# Side-chain swaps in a minibinder for a calmodulin-like protein

The target is a putative calmodulin-like protein from Metakinetoplastina.

Target sequence: MSRASIMKEAFELLQRDGKIPKASIPTALRAAGMNPSEEKLKEIMATAVDIDMAGYESLVTEHYDKTDTVEAVKEAFRVFDKDHNGTVSVAEFRHIMTTMGEKYTEEEFCDLIQGFDANGVIPYEKFVEKMLAPFTEHESA

Starting binder sequence: SPADEAADLAEAKQITSEDLRARLLIIIHLHLFYGFTDLARRVSRLWFRALKEGDMTVAQKREILRELRQVFRAFRREFREMRAA

Modelled complex:
């Protein structure tokens, strides 16, 4: 799914009368894969108004940092990294990938994680970088 | 099923809004990585709801978990077909 396609979906979900309300702009930016710092977000919001689709596209283009999506997904994994060491347990990852009462077979799960696990843990920063490589390569040009 | 409903409610009472949002974002990108774009779109809609709602009630979290269960079942089916091919 391209960033443009994701942004169109986010716009349709957040818009009121053809515009994203100012209060929803932080959500819209995160939906586009941005992970702005609190300081950067305060700067954006200081002059923000309700924006149409073109305004949303312009705001993302003006403020997008190519690493924002990578950092957002790494930050999501950090919620589950109890030791703050760049890994999550295989058990925790299994829990993330299913709901209570639902289980992958061991064979399914091993195929899912594609050998990124070692000694019962997954080094998620490298895993995230591999998952998102297509997005970062095309944006560097 | 009544068992599924009980499981989703139990998890909704324990999972924080932050944990649920983080989990959904991971799932979106994993589904995109495997090329299951329609499933990633379904999870993206759940994630947008979770972002919009902020601190979610147990009922709101339960509804997201209920839909997420259906997505996980669809993902397992698609993943099994991909492995068999």
């Amino acid at each position: 799914m391209s960033r443009a396609s994701i942004m169109k979906e986010a716009f349709e979900l957040l818009q009121r009368d053809g515009k994203i309300p100012k209060a929803s702009i932080p959500t819209a930016l995160r939906a586009a894969g941005m992970n702005p710092s609190e300081e950067k977000l305060k700067e954006i919001m200081a002059t923000a108004v309700d924006i149409d689709m073109a305004g949303y596209e312009s705001l993302v283009t003006e403020h997008y940092d190519k690493t924002d999506t990578v950092e957002a997904v790494k930050e999501a994994f950090r919620v589950f990294d109890k030791d703050h060491n760049g890994t999550v347990s295989v058990a925790e990852f299994r829990h993330i990938m299913t709901t209570m009462g639902e289980k992958y077979t061991e064979e399914e799960f091993c195929d899912l994680i594609q050998g990124f696990d070692a000694n019962g843990v997954i080094p998620y920063e490298k895993f995230v970088e591999k998952m998102l490589a297509p997005f970062t390569e095309h944006e560097s040009a | 099923s009544p068992a599924d409903e009980a499981a989703d409610l139990a998890e909704a009472k324990q999972i924080t809004s932050e944990d649920l949002r983080a989990r959904l974002l991971i799932i979106i990108h994993l589904h995109l990585f495997y090329g299951f774009t329609d499933l990633a779109r379904r999870v993206s809609r759940l994630w947008f709801r979770a972002l919009k709602e902020g601190d979610m009630t147990v009922a709101q979290k339960r509804e997201i978990l209920r839909e997420l269960r259906q997505v996980f079942r669809a993902f397992r089916r698609e993943f099994r077909e991909m492995r068999a091919a």

Every structure and every effect on binding described here comes from computation, not experiment.

## p.Glu11Lys

Glu11, in the binder's first helix, rests against target Met100. Is reversing its charge likely to make the binder stickier?

No, binding is likely about unchanged, and the starting sequence remains the working design. Lys11 touches target Thr99 instead, suggesting that this position tolerates either charge.

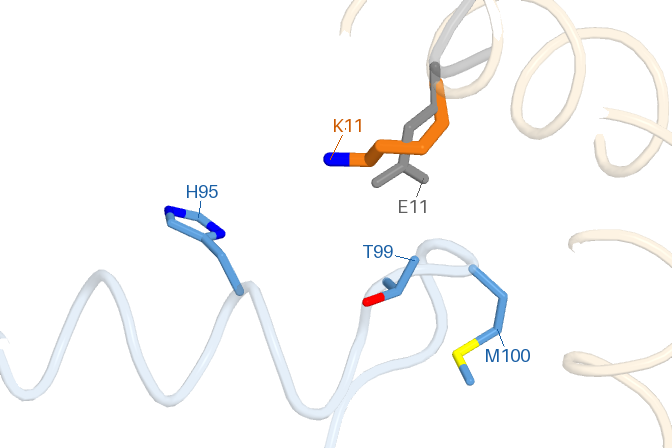
The p.Glu11Lys swap, with the old side chain gray, the new one orange, and target His95, Thr99 and Met100 blue. Throughout, dashed lines are the polar contacts of just the one model drawn; the text follows the consensus of the predictions, so the two can differ.

## p.Phe79Tyr

Phe79, in the binder's fourth helix, lies against target Glu108, Asp111 and Leu112. In which direction, if any, does tyrosine move binding?

Downward: predicted binding deteriorates, so Phe79 stays. The variant cannot be placed reliably on the target. The added hydroxyl may be costly to bury, but no contacts are available to confirm this.

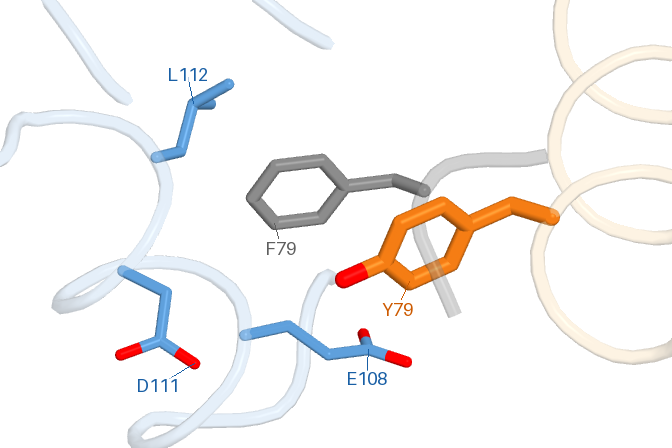
The p.Phe79Tyr variant laid onto the earlier design's pose, with target Glu108, Asp111 and Leu112.

## p.Asp19Glu

Asp19, in the binder's second helix, touches target Phe80. Is the effect of glutamate on affinity positive, negative or null?

Positive and large in the prediction, so Glu19 enters the working design. It still touches Phe80, while binder Phe48 gains contact with target Ile6. The extra methylene may fit better against the ring while holding the charge farther away, though the contacts hardly explain so large a gain.

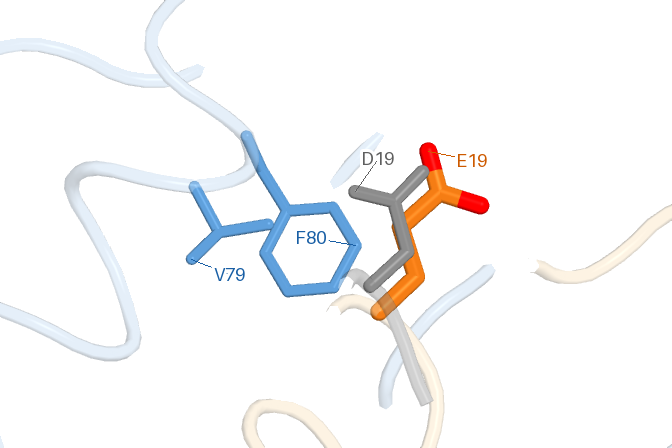
The p.Asp19Glu swap beside target Val79 and Phe80.

## p.Leu32Trp

Leu32, in the binder's second helix, meets target Met1. Is binding worse or better with tryptophan?

Worse, as modelled, and Leu32 stays. Trp32 keeps that contact and also reaches target Ile6 and Phe135. The bulky ring may fit awkwardly: touching more of the target does not guarantee a better interface.

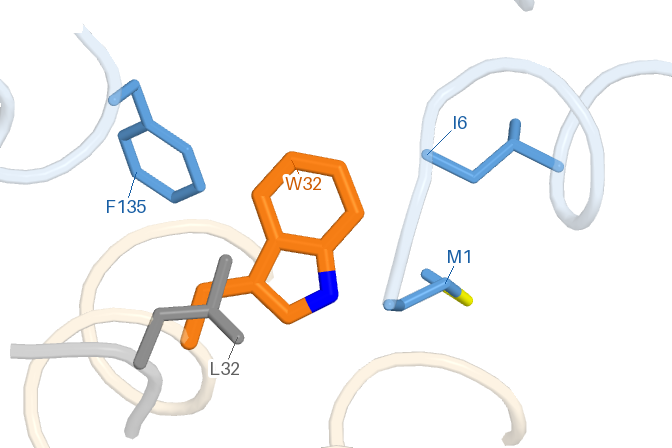
The p.Leu32Trp swap with target Met1, Ile6 and Phe135.

## p.Ile26Val

Ile26, in the binder's second helix, nestles among target Ala76, Phe77, Phe80 and Ile96. Is the valine variant worth pursuing for binding?

No, it is predicted to bind worse. Val26, one carbon smaller, keeps target Phe77 and Ile96 but no longer reaches Ala76 or Phe80. It probably leaves this hydrophobic pocket partly empty.

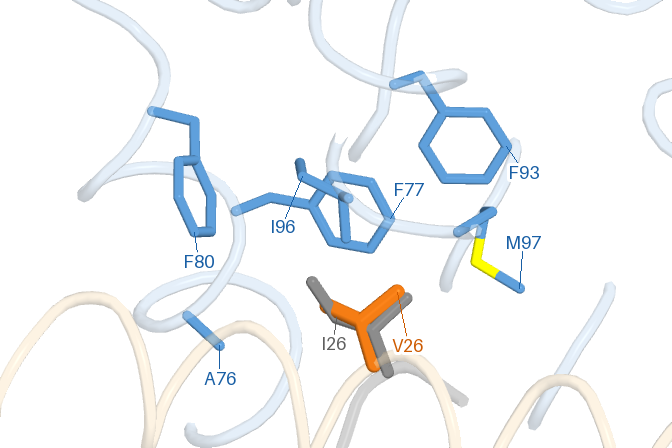
The p.Ile26Val swap among target Ala76, Phe77, Phe80 and Ile96.

## p.Leu30Phe

Leu30, in the binder's second helix, contacts target Met97, Leu112 and Met131. Is phenylalanine likely to make the binder stickier?

Yes, likely stickier, and Phe30 joins the working design. It keeps those partners and adds target Phe93 and Phe127. The ring may suit this aromatic, methionine-lined pocket better than leucine's shape does, which need not mean that size is what counts.

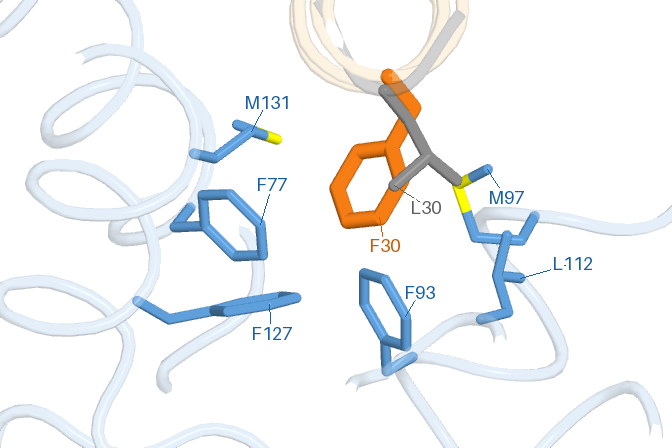
The p.Leu30Phe swap among target Phe93, Met97, Leu112, Phe127 and Met131.

## p.Leu25Ser

Leu25, in the binder's second helix, covers target Ala72 and Val73. Which way, if at all, does binding shift with serine?

Sharply downward in the prediction, so Leu25 stays. Ser25 only grazes target Ala76. A small polar side chain presumably leaves this nonpolar patch uncovered.

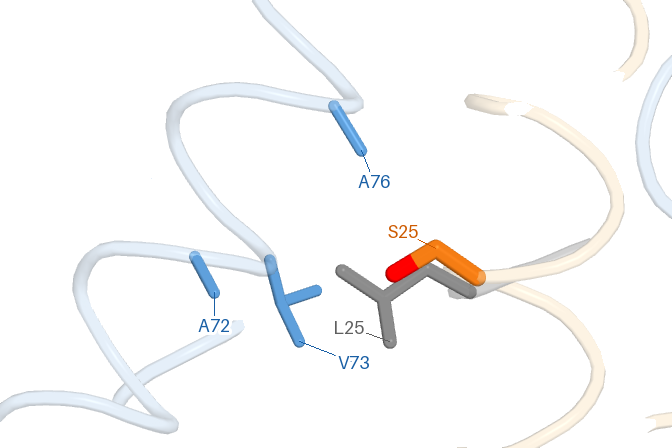
The p.Leu25Ser swap beside target Ala72, Val73 and Ala76.

## p.Thr37Leu

Thr37, in the binder's third helix, touches target Met1. Is leucine's effect on affinity positive, negative or null?

The computed effect is negative, and Thr37 remains. Leu37 finds no partner beyond the same methionine. Elsewhere, binder Phe33 loses target Gln114 and binder Lys52 no longer packs against target Leu13, but the local contacts offer no clear explanation.

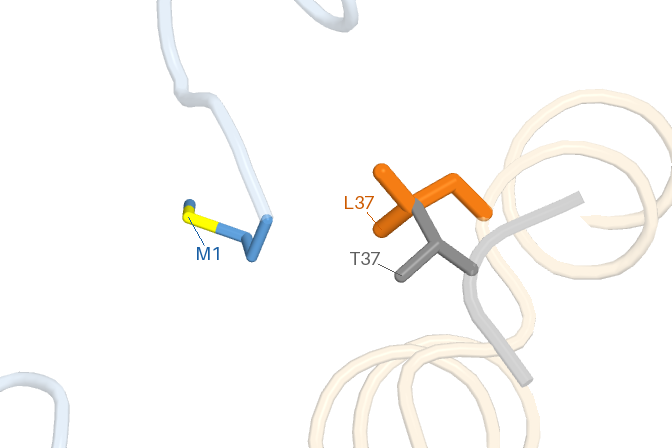
The p.Thr37Leu swap next to target Met1.

## p.Arg80Lys

Arg80, in the binder's fourth helix, leans on target Glu108 and forms a salt bridge with it. Is binding worse or better with lysine?

Neither: predicted binding is about the same, and the working design keeps Arg80. Lys80 preserves the salt bridge, so the positive charge probably matters more than the group that carries it.

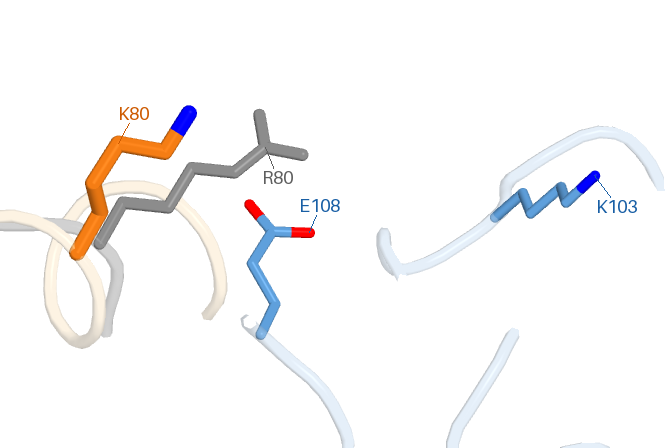
The p.Arg80Lys swap with target Lys103 and Glu108.

## p.Lys52Met

Lys52, in the binder's third helix, lies along target Leu13 and Leu14 and hydrogen-bonds to the Leu13 backbone. Is the methionine variant worth pursuing?

No, it is expected to bind worse. Met52 touches both leucines but cannot donate the hydrogen bond. That loss may contribute, as may the loss of a bond between binder Tyr34 and target Gln114.

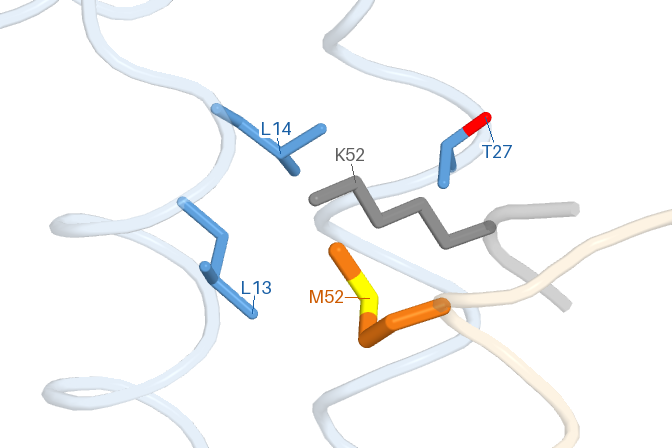
The p.Lys52Met swap with target Leu13, Leu14 and Thr27.

## p.Ile27Arg

Ile27, in the binder's second helix, only brushes target Ile96 and Met97. Is arginine likely to make the binder stickier?

No, likely far less sticky. No dependable arrangement of the complex emerges for this variant. A long, charged side chain plausibly cannot be accommodated beside these hydrophobic residues, so light contact need not mean that a position is free to change.

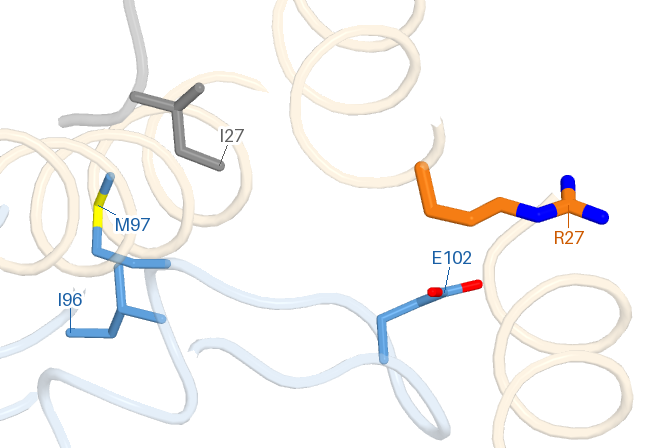
The p.Ile27Arg variant laid onto the earlier design's pose, with target Ile96, Met97 and Glu102.

## p.His29Asn

His29, in the binder's second helix, sits against target Val73 and Leu132. In which direction, if any, does asparagine take binding?

Downward: modelled binding deteriorates greatly, and His29 stays. Asn29 retains target Leu132 but loses Val73. The histidine ring seems to span two target helices in a way the smaller amide cannot.

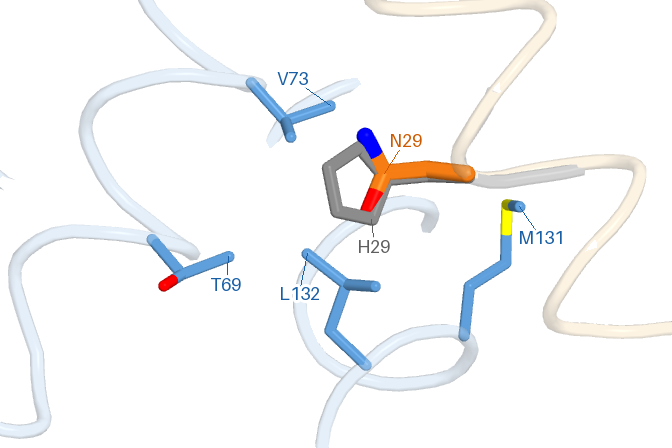
The p.His29Asn swap among target Thr69, Val73, Met131 and Leu132.

## p.Trp47Arg

Trp47, in the binder's third helix, rests on target Ala31. Does arginine have a positive, negative or null effect on affinity?

Negative, by prediction. Arg47 gives up that packing and hydrogen-bonds to the backbone of target Arg30. The new bond, which must compete with water, probably does not repay the loss of a broad nonpolar surface.

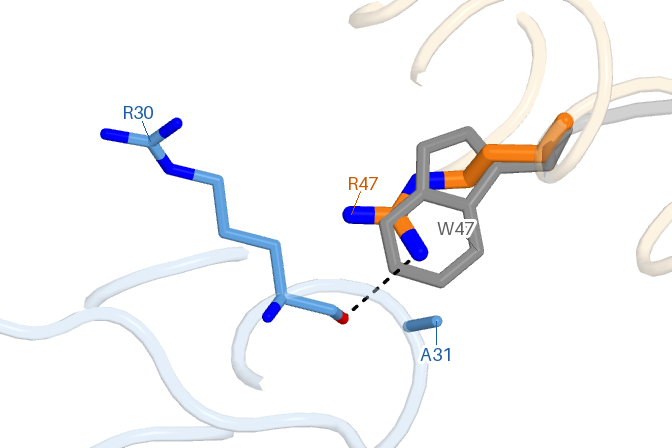
The p.Trp47Arg swap beside target Arg30 and Ala31.

## p.Leu25Trp

Binder Leu25 still covers target Ala72 and Val73 in the working design. Is binding worse or better with tryptophan there?

Much worse, as computed. Trp25 keeps both contacts and adds target Gly33, while binder Leu51 shifts from target Ala31 to Thr27. The ring may be too bulky for the site, although serine brings the same shift, so it is no proof of crowding.

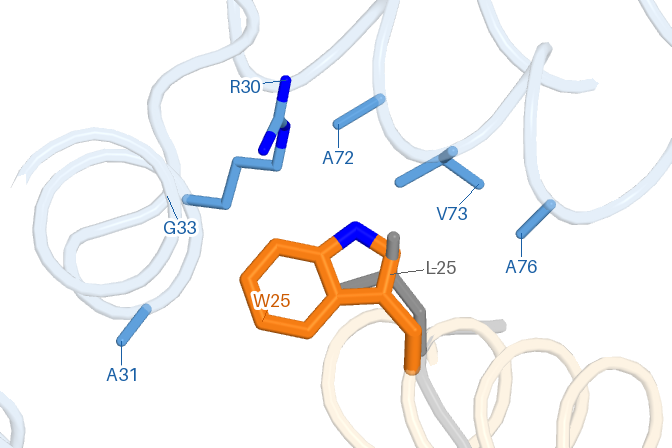
The p.Leu25Trp swap with target Ala31, Gly33, Ala72, Val73 and Ala76.

## p.Phe79Ile

Binder Phe79 lays its ring against target Glu108, Asp111 and Leu112. Is an isoleucine variant worth pursuing for binding?

No, it is predicted to bind far worse. Ile79 makes no consistent contact with the target. Together with the tyrosine result, this suggests that the site favors both the reach of a ring and a nonpolar tip.

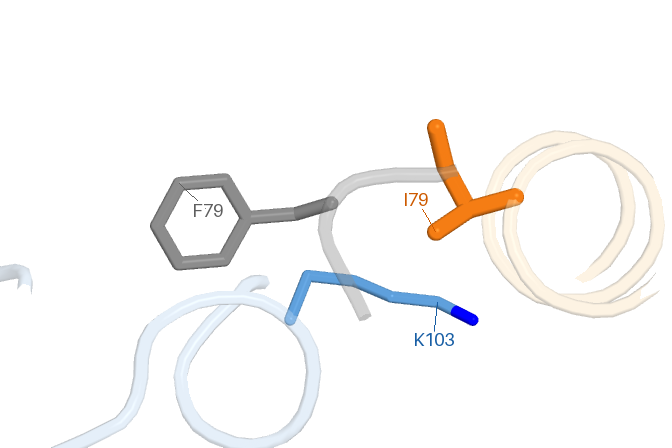
The p.Phe79Ile swap near target Lys103, with the old binder laid onto the new pose.

## p.Leu25Val

Valine offers a shorter hydrophobic replacement for binder Leu25, which contacts target Ala72 and Val73. Is this swap likely to make the binder stickier?

No, likely less sticky, though the drop is smaller than with serine or tryptophan. Val25 touches target Val73 and Ala76 but loses Ala72. Of the side chains compared, leucine appears to combine length and nonpolar character best.

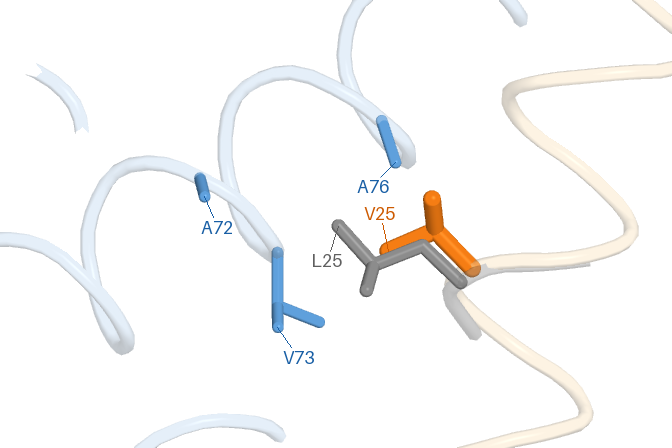
The p.Leu25Val swap beside target Ala72, Val73 and Ala76.

## p.Phe48Leu

Phe48, in the binder's third helix, contacts target Ile6, Glu9, Ala10 and Ala31. Which way, if at all, does leucine move binding?

Upward: predicted binding improves, and Leu48 joins the working design. It keeps the same partners, while neighboring binder Trp47 gains target Ile6 and binder Ile27 settles against target Met97. The smaller side chain may let the surfaces seat more closely, even though binder Lys52 loses its hydrogen bond to the target backbone.

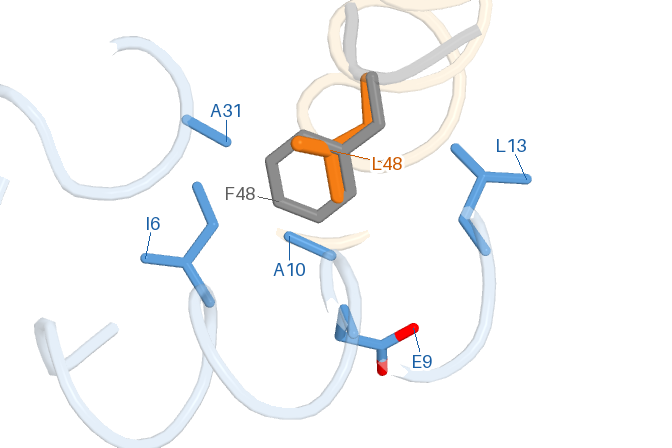
The p.Phe48Leu swap among target Ile6, Glu9, Ala10, Leu13 and Ala31.

## p.Phe30Val

Binder Phe30 reaches target Phe93, Met97, Leu112, Phe127 and Met131. Is the effect of valine on affinity positive, negative or null?

Roughly null in the prediction, and the working design keeps Phe30. Val30 touches only the methionines, so the contacts do not explain why it keeps pace. Bulk is apparently dispensable here, at least with binder Leu48 present.

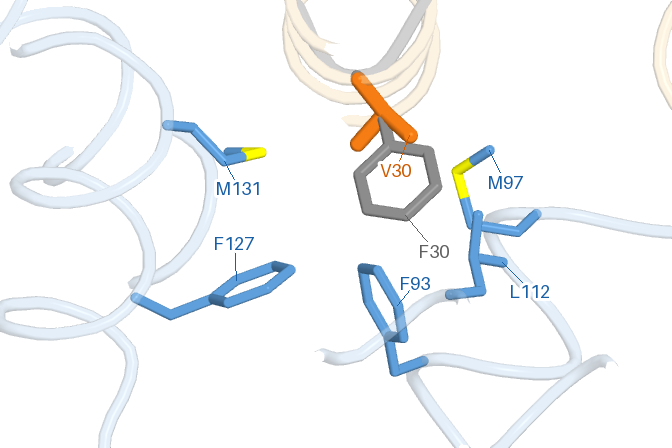
The p.Phe30Val swap among target Phe93, Met97, Leu112, Phe127 and Met131.

## p.Ile26Lys

Binder Ile26 occupies the pocket formed by target Ala76, Phe77, Phe80 and Ile96. Is binding worse or better with lysine?

Far worse, as modelled, so Ile26 stays. The variant's position on the target is too uncertain to assign contacts. The likely cost is that of stripping water from a charged amine and burying it among nonpolar side chains.

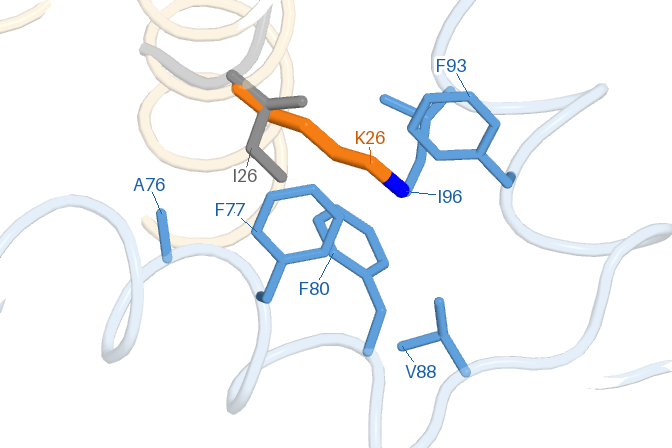
The p.Ile26Lys variant laid onto the earlier design's pose, with target Ala76, Phe77, Phe80 and Ile96.

## The design with p.Asp19Glu, p.Leu30Phe and p.Phe48Leu

The best design overall carries these three swaps. It is predicted to bind far better than the starting sequence, and its interface is modelled with confidence.

Final binder sequence: SPADEAADLAEAKQITSEELRARLLIIIHFHLFYGFTDLARRVSRLWLRALKEGDMTVAQKREILRELRQVFRAFRREFREMRAA

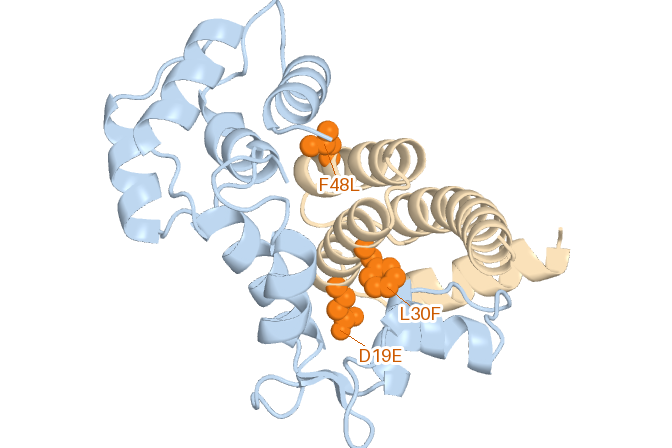
The whole final complex, with the target pale blue, the binder pale orange, and the side chains that differ from the start as orange spheres.

## What this target wants from a binder

The predictions favor a second helix closely fitted to the target's hydrophobic surface. On the binder, that means leucine at 25, isoleucine at 26 and histidine at 29, with glutamate preferred to aspartate at 19, beside target Phe80. Position 30 follows no simple size rule: phenylalanine outranks leucine, yet valine roughly matches phenylalanine.

In the binder's third helix, they favor Trp47 and Leu48 against target Ile6 and Ala31, and lysine over methionine at 52. In the fourth, Phe79 packs against target Leu112, while binder arginines pair with target Glu102, Glu108 and Asp111. Lysine serves about as well at 80.

The predictions argue against putting a positive charge at binder position 26, 27 or 47, shortening the side chain at 25, 26, 29 or 79, and adding a hydroxyl at 79. Extra bulk at 25, 32 or 37 also fares poorly. Matching the shape and polarity of each site appears to matter more than touching as much of the target as possible.